# Mutating a minibinder against a Paenibacillus peptidase C39-like protein

The target is a peptidase C39-like domain-containing protein from an unclassified Paenibacillus.

Target sequence: MACGPSTGAMIANYYKSKGYNIRGSSYYGSDAKLVNHLYSEMNSGMWGTTLTNFASGLFTHLRHNDSPTIWRGLAYSDSTAHFVEYKDAIYTDRPVTIRYDYFTNNPEDINYHFVVGMAYKAVNGSDYFGIKDPDGGPNNTSTNYYSWSSHSGDFAMHLTIPQY

Starting binder: MSRKTILIIGAVILVILAKLLYDIVTKDDDDEESKKDKKKMEKLEEKANEILENPPDISENDIEALIEQTYNFIKHLWKRRQRRLAAR

Predicted complex (target, then binder):
């Protein structure tokens, strides 16, 4: 439904919290109003948001204020070979947009679903990634960890990269 | 031909291809993955039918979303088939 715009709101609010000149929830008056604005910017519809429209709308949003920050994006339609890029984003404090084609924590929802990758860890030599699901709102603090090798073939990701 | 007409034709053809692959890949299976895949296939077919019944009611962006979802489902079916062949 609005999981793409909600994921975008989480990313916008995150970068605003880090001191970037970004229009966050307070600028629009509420989390819901920020999400609605991003919905329009991403050309979202009743069948969801494409990754291309997500990226285009997010960068339109991040660039609203006159800021020296230059925003760059990288997208991977299959994330399997790109754990190094994921880890680098997390290590450098850059949340990662993840779009599941199948939502593994809720098997009844087989439409594609956007979440935010914000963490990783290693357990007994296996790599895990940690996500925050926007279904809890754009400020959801819950982190669920999943095996990279088991899940990365099932999702695309978009790296949002501020360049100073 | 309009961009929307091109998208409609592409989406419908892609859903048809997904159905053909779905029938081959999921033949004679009755596990939890097959139940999930059946539900997904039905939703994609429903969306294709909505486009055919009322094209003006469906935006270009929603047709693009259907195309992306259908392509991702085809990729999933192919990966599923390779997994099950490898388990032999």
């Amino acid at each position: 439904m609005a999981c793409g715009p909600s994921t975008g709101a989480m990313i916008a609010n995150y970068y605003k919290s880090k001191g970037y000149n970004i229009r966050g929830s307070s600028y629009y008056g509420s989390d819901a109003k920020l999400v609605n604005h991003l919905y329009s910017e991403m050309n979202s519809g009743m069948w969801g948001t494409t990754l291309t429209n997500f990226a285009s709308g997010l960068f339109t949003h991040l660039r609203h204020n006159d800021s020296p920050t230059i925003w760059r994006g990288l997208a991977y339609s299959d994330s399997t070979a790109h754990f190094v890029e994921y880890k680098d984003a997390i290590y450098t404090d850059r949340p990662v947009t993840i779009r599941y084609d199948y939502f593994t924590n809720n098997p009844e929802d087989i439409n594609y679903h956007f979440v935010v990758g914000m963490a990783y860890k290693a357990v007994n030599g296996s790599d895990y990634f940690g996500i925050k699901d926007p279904d809890g709102g754009p400020n959801n603090t819950s982190t669920n960890y999943y095996s990279w090798s088991s899940h990365s073939g099932d999702f695309a990701m978009h790296l949002t990269i501020p360049q100073y | 031909m309009s961009r929307k007409t091109i998208l409609i034709i592409g989406a419908v053809i892609l859903v048809i291809l997904a159905k053909l692959l779905y029938d081959i890949v999921t033949k004679d299976d009755d596990d939890e993955e097959s139940k999930k895949d059946k539900k997904k296939m039905e939703k994609l077919e429903e969306k294709a039918n909505e486009i055919l019944e009322n094209p003006p009611d469906i935006s270009e962006n929603d047709i693009e979303a259907l195309i992306e979802q259908t392509y991702n489902f085809i990729k999933h079916l192919w990966k599923r088939r390779q997994r099950r062949l490898a388990a032999r």

All structures and binding changes here are computed predictions, not laboratory measurements.

## K39Q and K47M

What happens when two helix 2 lysines become neutral?

Result: Predicted affinity is essentially unchanged, so the starting binder remains the working design. Q39 loses marginal contacts. M47 still packs against target W47 but gives up lysine's hydrogen bond to target N111, which appears dispensable.

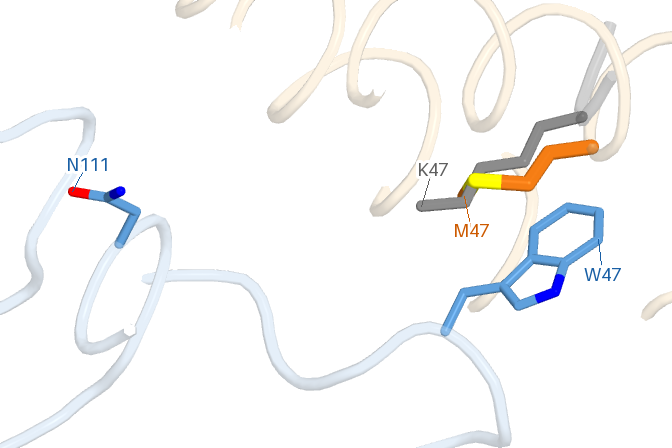
K47M beside target W47 and N111, with the old side chain gray, the new one orange and target residues blue. Throughout, dashed lines are the polar contacts of just the one model drawn; the text counts only contacts that most of the models share.

## I63M and N72F

How do these helix 3 mutations fare?

Result: The candidate is predicted to bind about as well and is set aside. M63 makes no steady contact. F72 trades a hydrogen bond to target D101 for packing against R99, D101 and Y112, possibly an even exchange.

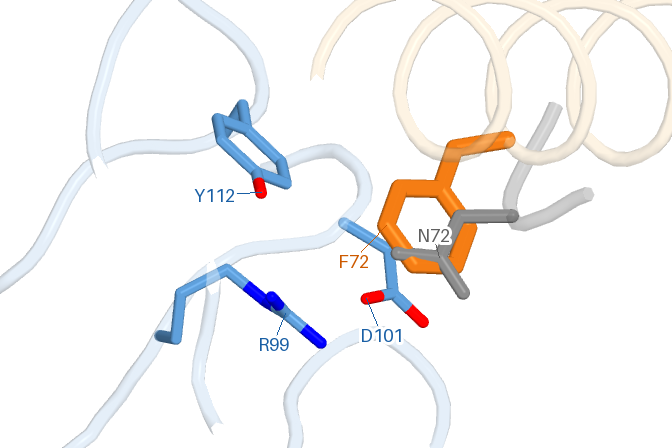
N72F with target R99, D101 and Y112.

## K40G and E50A

What does shortening two charged helix 2 side chains do?

Result: The candidate is predicted to bind more tightly and becomes the working design. G40 only grazes target I110, where lysine had packed, while A50 still rests against target W47. These contacts do not explain the gain, and neither mutation can be credited alone.

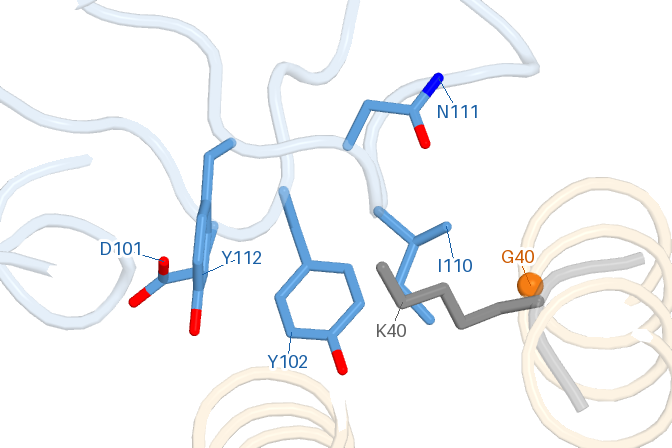
K40G near target Y102, I110 and N111.

## D62Y and E68D

How does helix 3 respond to changing two acids?

Result: Predicted affinity is far lower, with no reliable pose, and both mutations are dropped. In the working design, D62 hydrogen-bonds to the backbone of target M46 and W47, while E68 forms a salt bridge with target R99 and a hydrogen bond with Y112. Tyrosine may crowd the first site, and aspartate may fall short of the second.

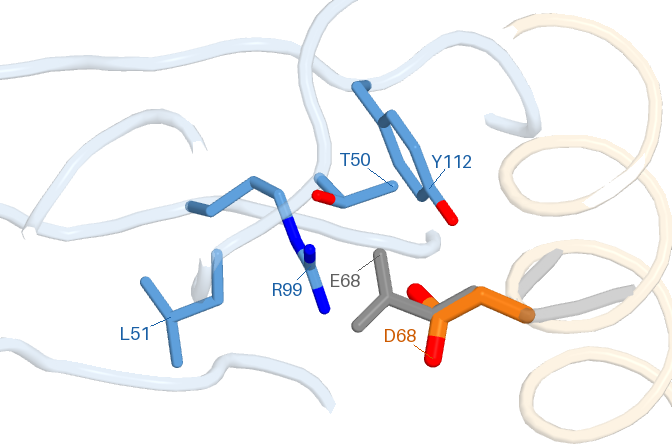
E68D laid onto the earlier pose, with target T50, L51, R99 and Y112.

## A65S and Q69F

What follows from placing serine and phenylalanine one turn apart in helix 3?

Result: Predicted binding holds level, and the working design stays. S65 keeps alanine's contact with target W47. F69 packs against target W47, Y102 and Y112 but loses glutamine's hydrogen bond to the W47 backbone. The pose shifts, and new packing may offset lost polar contacts.

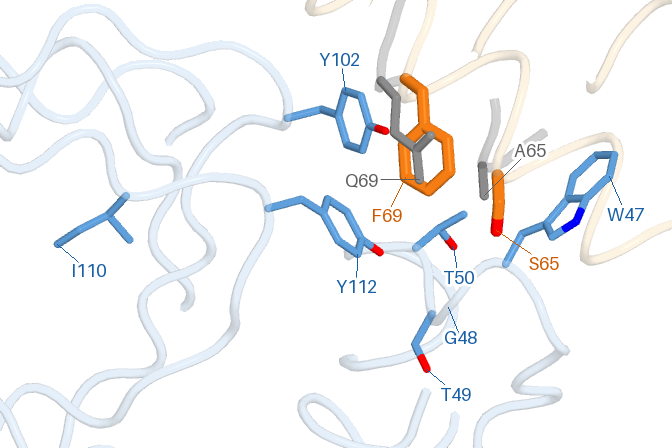
Q69F and A65S among target W47, Y102 and Y112.

## F73W

Does ring size matter at this helix 3 position?

Result: The candidate is predicted to bind much as before and is not kept. W73 packs against target Y102 as phenylalanine did, although a backbone hydrogen bond to it disappears. The larger ring finds no new partner.

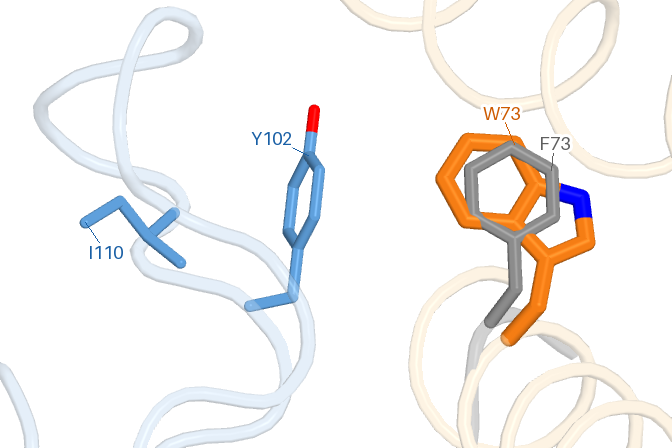
F73W with target Y102 and I110.

## N72W

How does tryptophan fare at binder position 72?

Result: Predicted affinity is about the same, so N72 stays. W72 loses the hydrogen bond to target D101 but packs against S77, D101, F155 and A156. Touching more of the target need not improve the prediction.

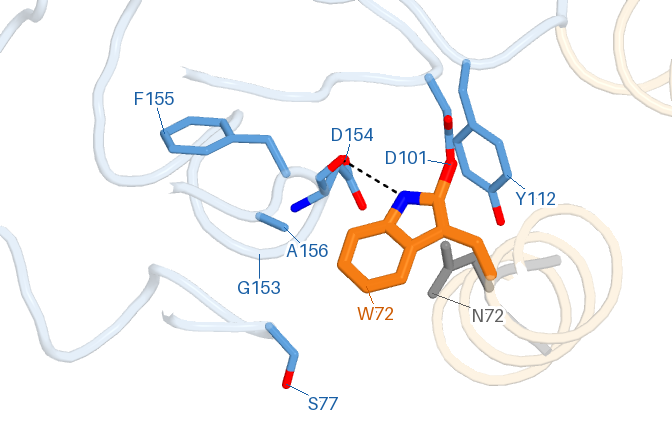
N72W with target S77, D101, F155 and A156.

## A65S and F73P

What happens with serine and proline in helix 3?

Result: The candidate is predicted to bind far more weakly and is discarded. No dependable pose emerges. A65S was tolerated alongside Q69F, so suspicion falls on proline, which can kink a helix and removes the ring that met target Y102.

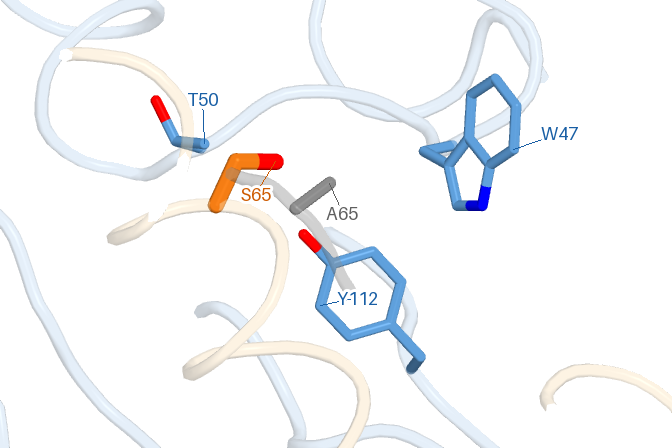
A65S near target W47, T50 and Y112.

## K36S and D62L

What does removing a charge from each of helices 2 and 3 do?

Result: Predicted affinity falls sharply, the pose is uncertain, and neither mutation is kept. K36 only brushed target T104 and N105, making D62L the likelier cause: leucine's side chain cannot hydrogen-bond to the backbone of target M46 and W47.

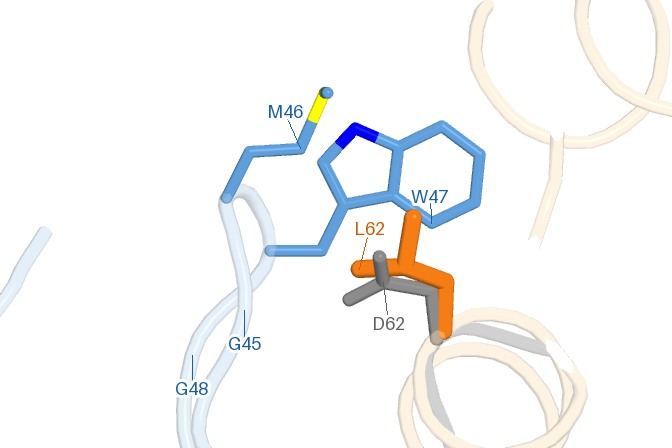
D62L beside target G45, M46, W47 and G48.

## E68A and K75M

How do two nonpolar replacements in helix 3 fare?

Result: The candidate is predicted to bind much worse, has no trustworthy pose, and is dropped. K75 had only faint contact with target S77 and D78. Alanine cannot reproduce E68's bonds to target R99 and Y112, probably the greater loss.

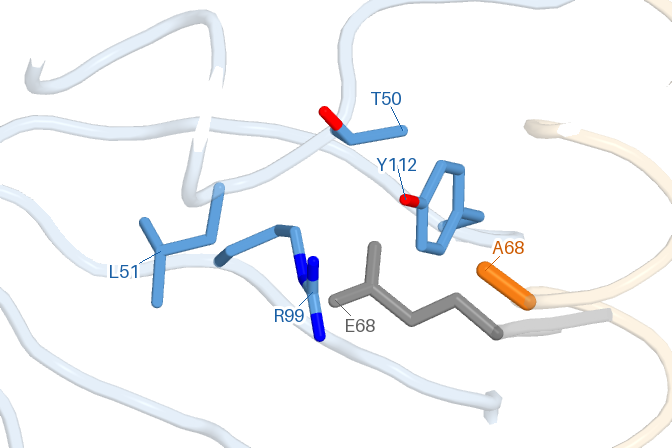
E68A with target T50, L51, R99 and Y112.

## I74V and H76Y

What comes of these mutations late in helix 3?

Result: Predicted affinity stays level, and the working design stands. Neither residue at 74 steadily touches the target. Y76 packs against target F103 where histidine met Y102, exchanging one aromatic partner for another.

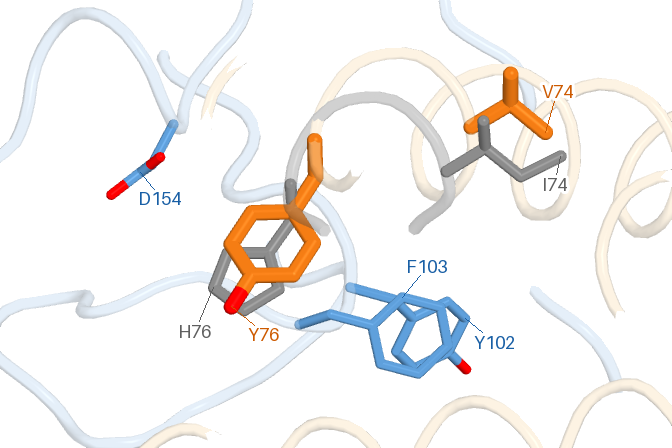
H76Y and I74V, with target Y102, F103 and D154.

## K43E and I74V

What if a charge reversal in helix 2 accompanies I74V?

Result: Predicted affinity is higher, and both mutations join the working design. Binder K43 had grazed target E108, I110 and N111, whereas E43 grazes F103. V74 still makes no steady contact. Binder K36 gains a salt bridge to target D109, but it also did so in the previous candidate, so the contacts leave the gain unexplained.

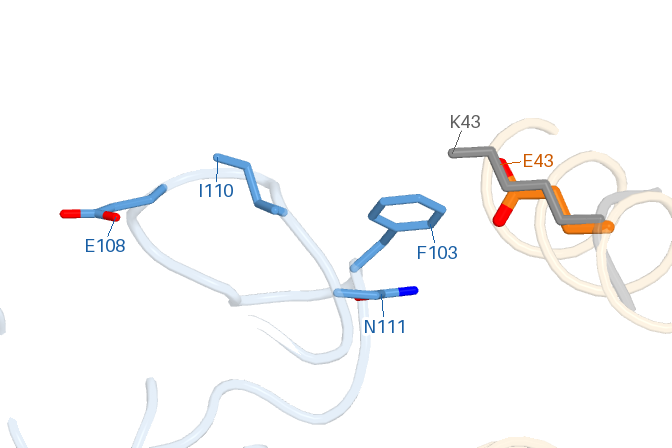
K43E near target F103, E108, I110 and N111.

## N72L

How does leucine compare with asparagine at binder position 72?

Result: This candidate is predicted to bind better and becomes the working design. L72 gives up the hydrogen bond to target D101 and packs against D101 and Y112. Binder L44 and Q69 gain packing on target Y102, and binder F73 on F103. Leucine may seat the helices better than the bulkier rings did, although those were tried in earlier backgrounds.

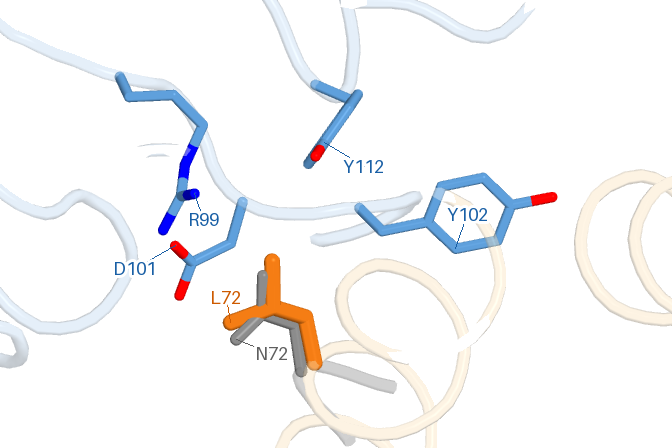
N72L with target R99, D101, Y102 and Y112.

## K47L and N61L

What do leucines do at these positions in helices 2 and 3?

Result: Predicted affinity is much lower, so neither is kept. L47 still packs against target W47, and L61 against target N43. However, binder E68 loses its hydrogen bond to the target L51 backbone, and helix 2 loses packing on target F103, suggesting a subtle change in seating.

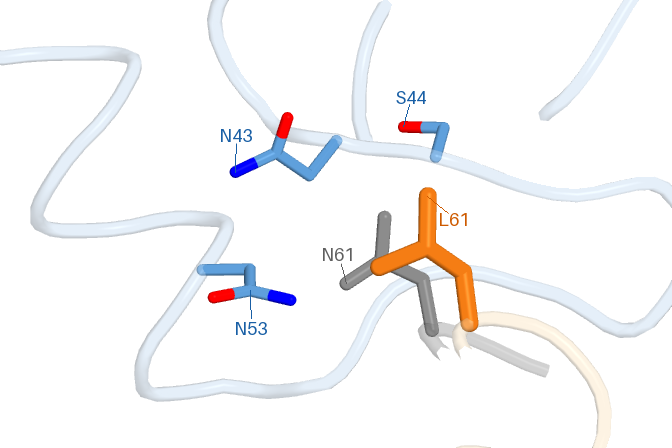
N61L with target N43, S44 and N53.

## I51F and L66F

What happens when phenylalanine enters both helices 2 and 3?

Result: The candidate is predicted to bind far worse and is set aside. Both original residues pack against target W47. F51 still does, but F66 does not, and binder E68 again loses its bond to target L51. Two rings may be too bulky around the tryptophan.

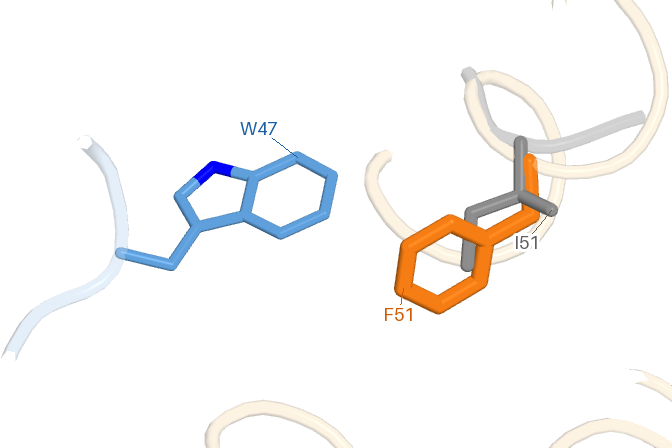
I51F beside target W47.

## D62S and A65R

How does helix 3 respond to serine and arginine here?

Result: The candidate is predicted to bind much more weakly, and the working design stays. R65 adds hydrogen bonds to the backbone of target W47 and T49, but S62 loses aspartate's bonds to M46 and W47. Helix 2 also loses packing on target Y102 and F103. Either the missing aspartate or arginine's bulk could be responsible.

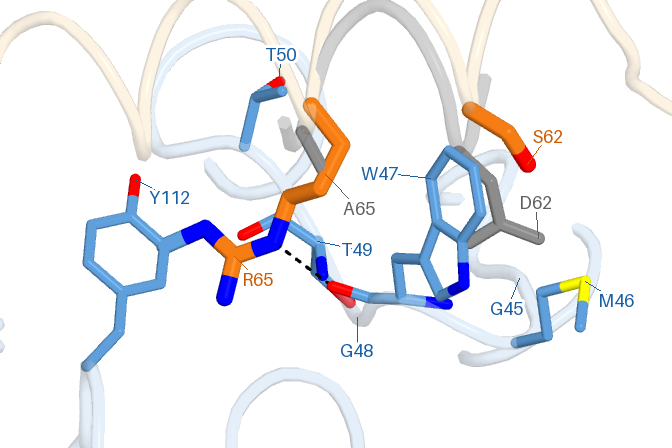
A65R and D62S along target G45 to T50.

## K36Y and L66V

What follows from tyrosine in helix 2 and valine in helix 3?

Result: Predicted affinity is lower, and neither mutation is kept. Y36 trades the salt bridge with target D109 for a hydrogen bond to N111. V66 still touches target W47, but binder K39, E43 and F73 lose their packing on target F103. These losses plausibly outweigh the new bond.

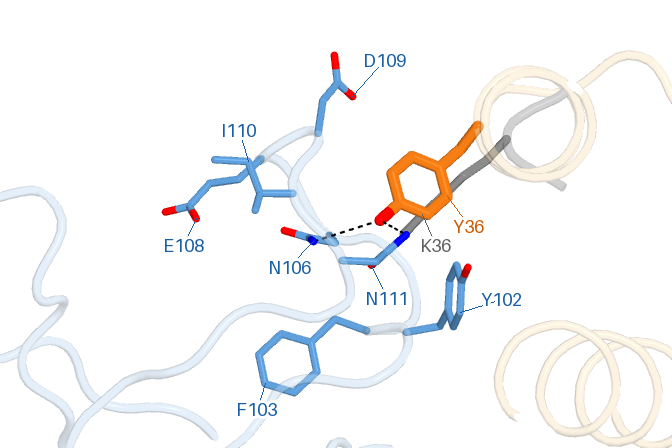
K36Y near target F103, D109 and N111.

## The final design

The best design carries K40G, K43E, E50A, N72L and I74V. It is predicted to bind far more tightly than the starting binder, with a confidently modelled interface.

Final sequence: MSRKTILIIGAVILVILAKLLYDIVTKDDDDEESKKDKKGMEELEEKANAILENPPDISENDIEALIEQTYLFVKHLWKRRQRRLAAR

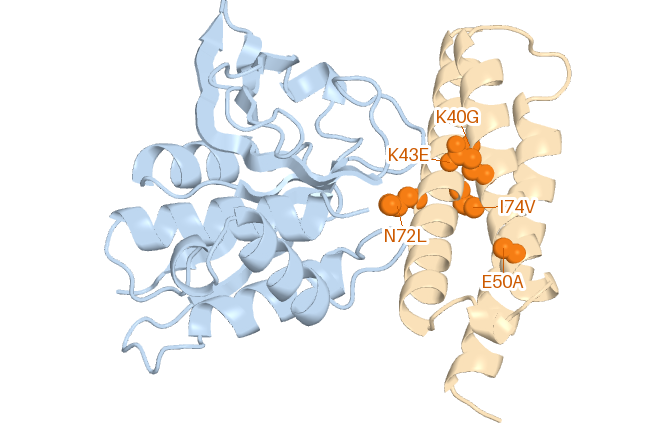
The final complex, with the target pale blue, the binder pale orange and the changed side chains as orange spheres.

## What this target wants

The predictions favor a snug cradle for target W47, formed by binder K47, I51, I58, A65 and L66. They also favor aspartate at binder position 62, bonding to the backbone of target M46 and W47, and glutamate at 68, reaching target R99, Y112 and the L51 backbone. Every candidate that changes either acid is predicted to bind far worse, although each carries a second mutation.

At binder position 72, leucine is favored against target D101 and Y112, and it is the only gain isolated to one mutation. An aromatic ring at 73, supported by L44 and Q69, suits target Y102. At the edges, binder K36, K75 and K79 pair with target D109, D78 and D154.

The predictions argue against proline within helix 3, paired phenylalanines at binder positions 51 and 66, and paired leucines at 47 and 61. Larger aromatic side chains at 72, 73 or 76 bring no clear predicted benefit.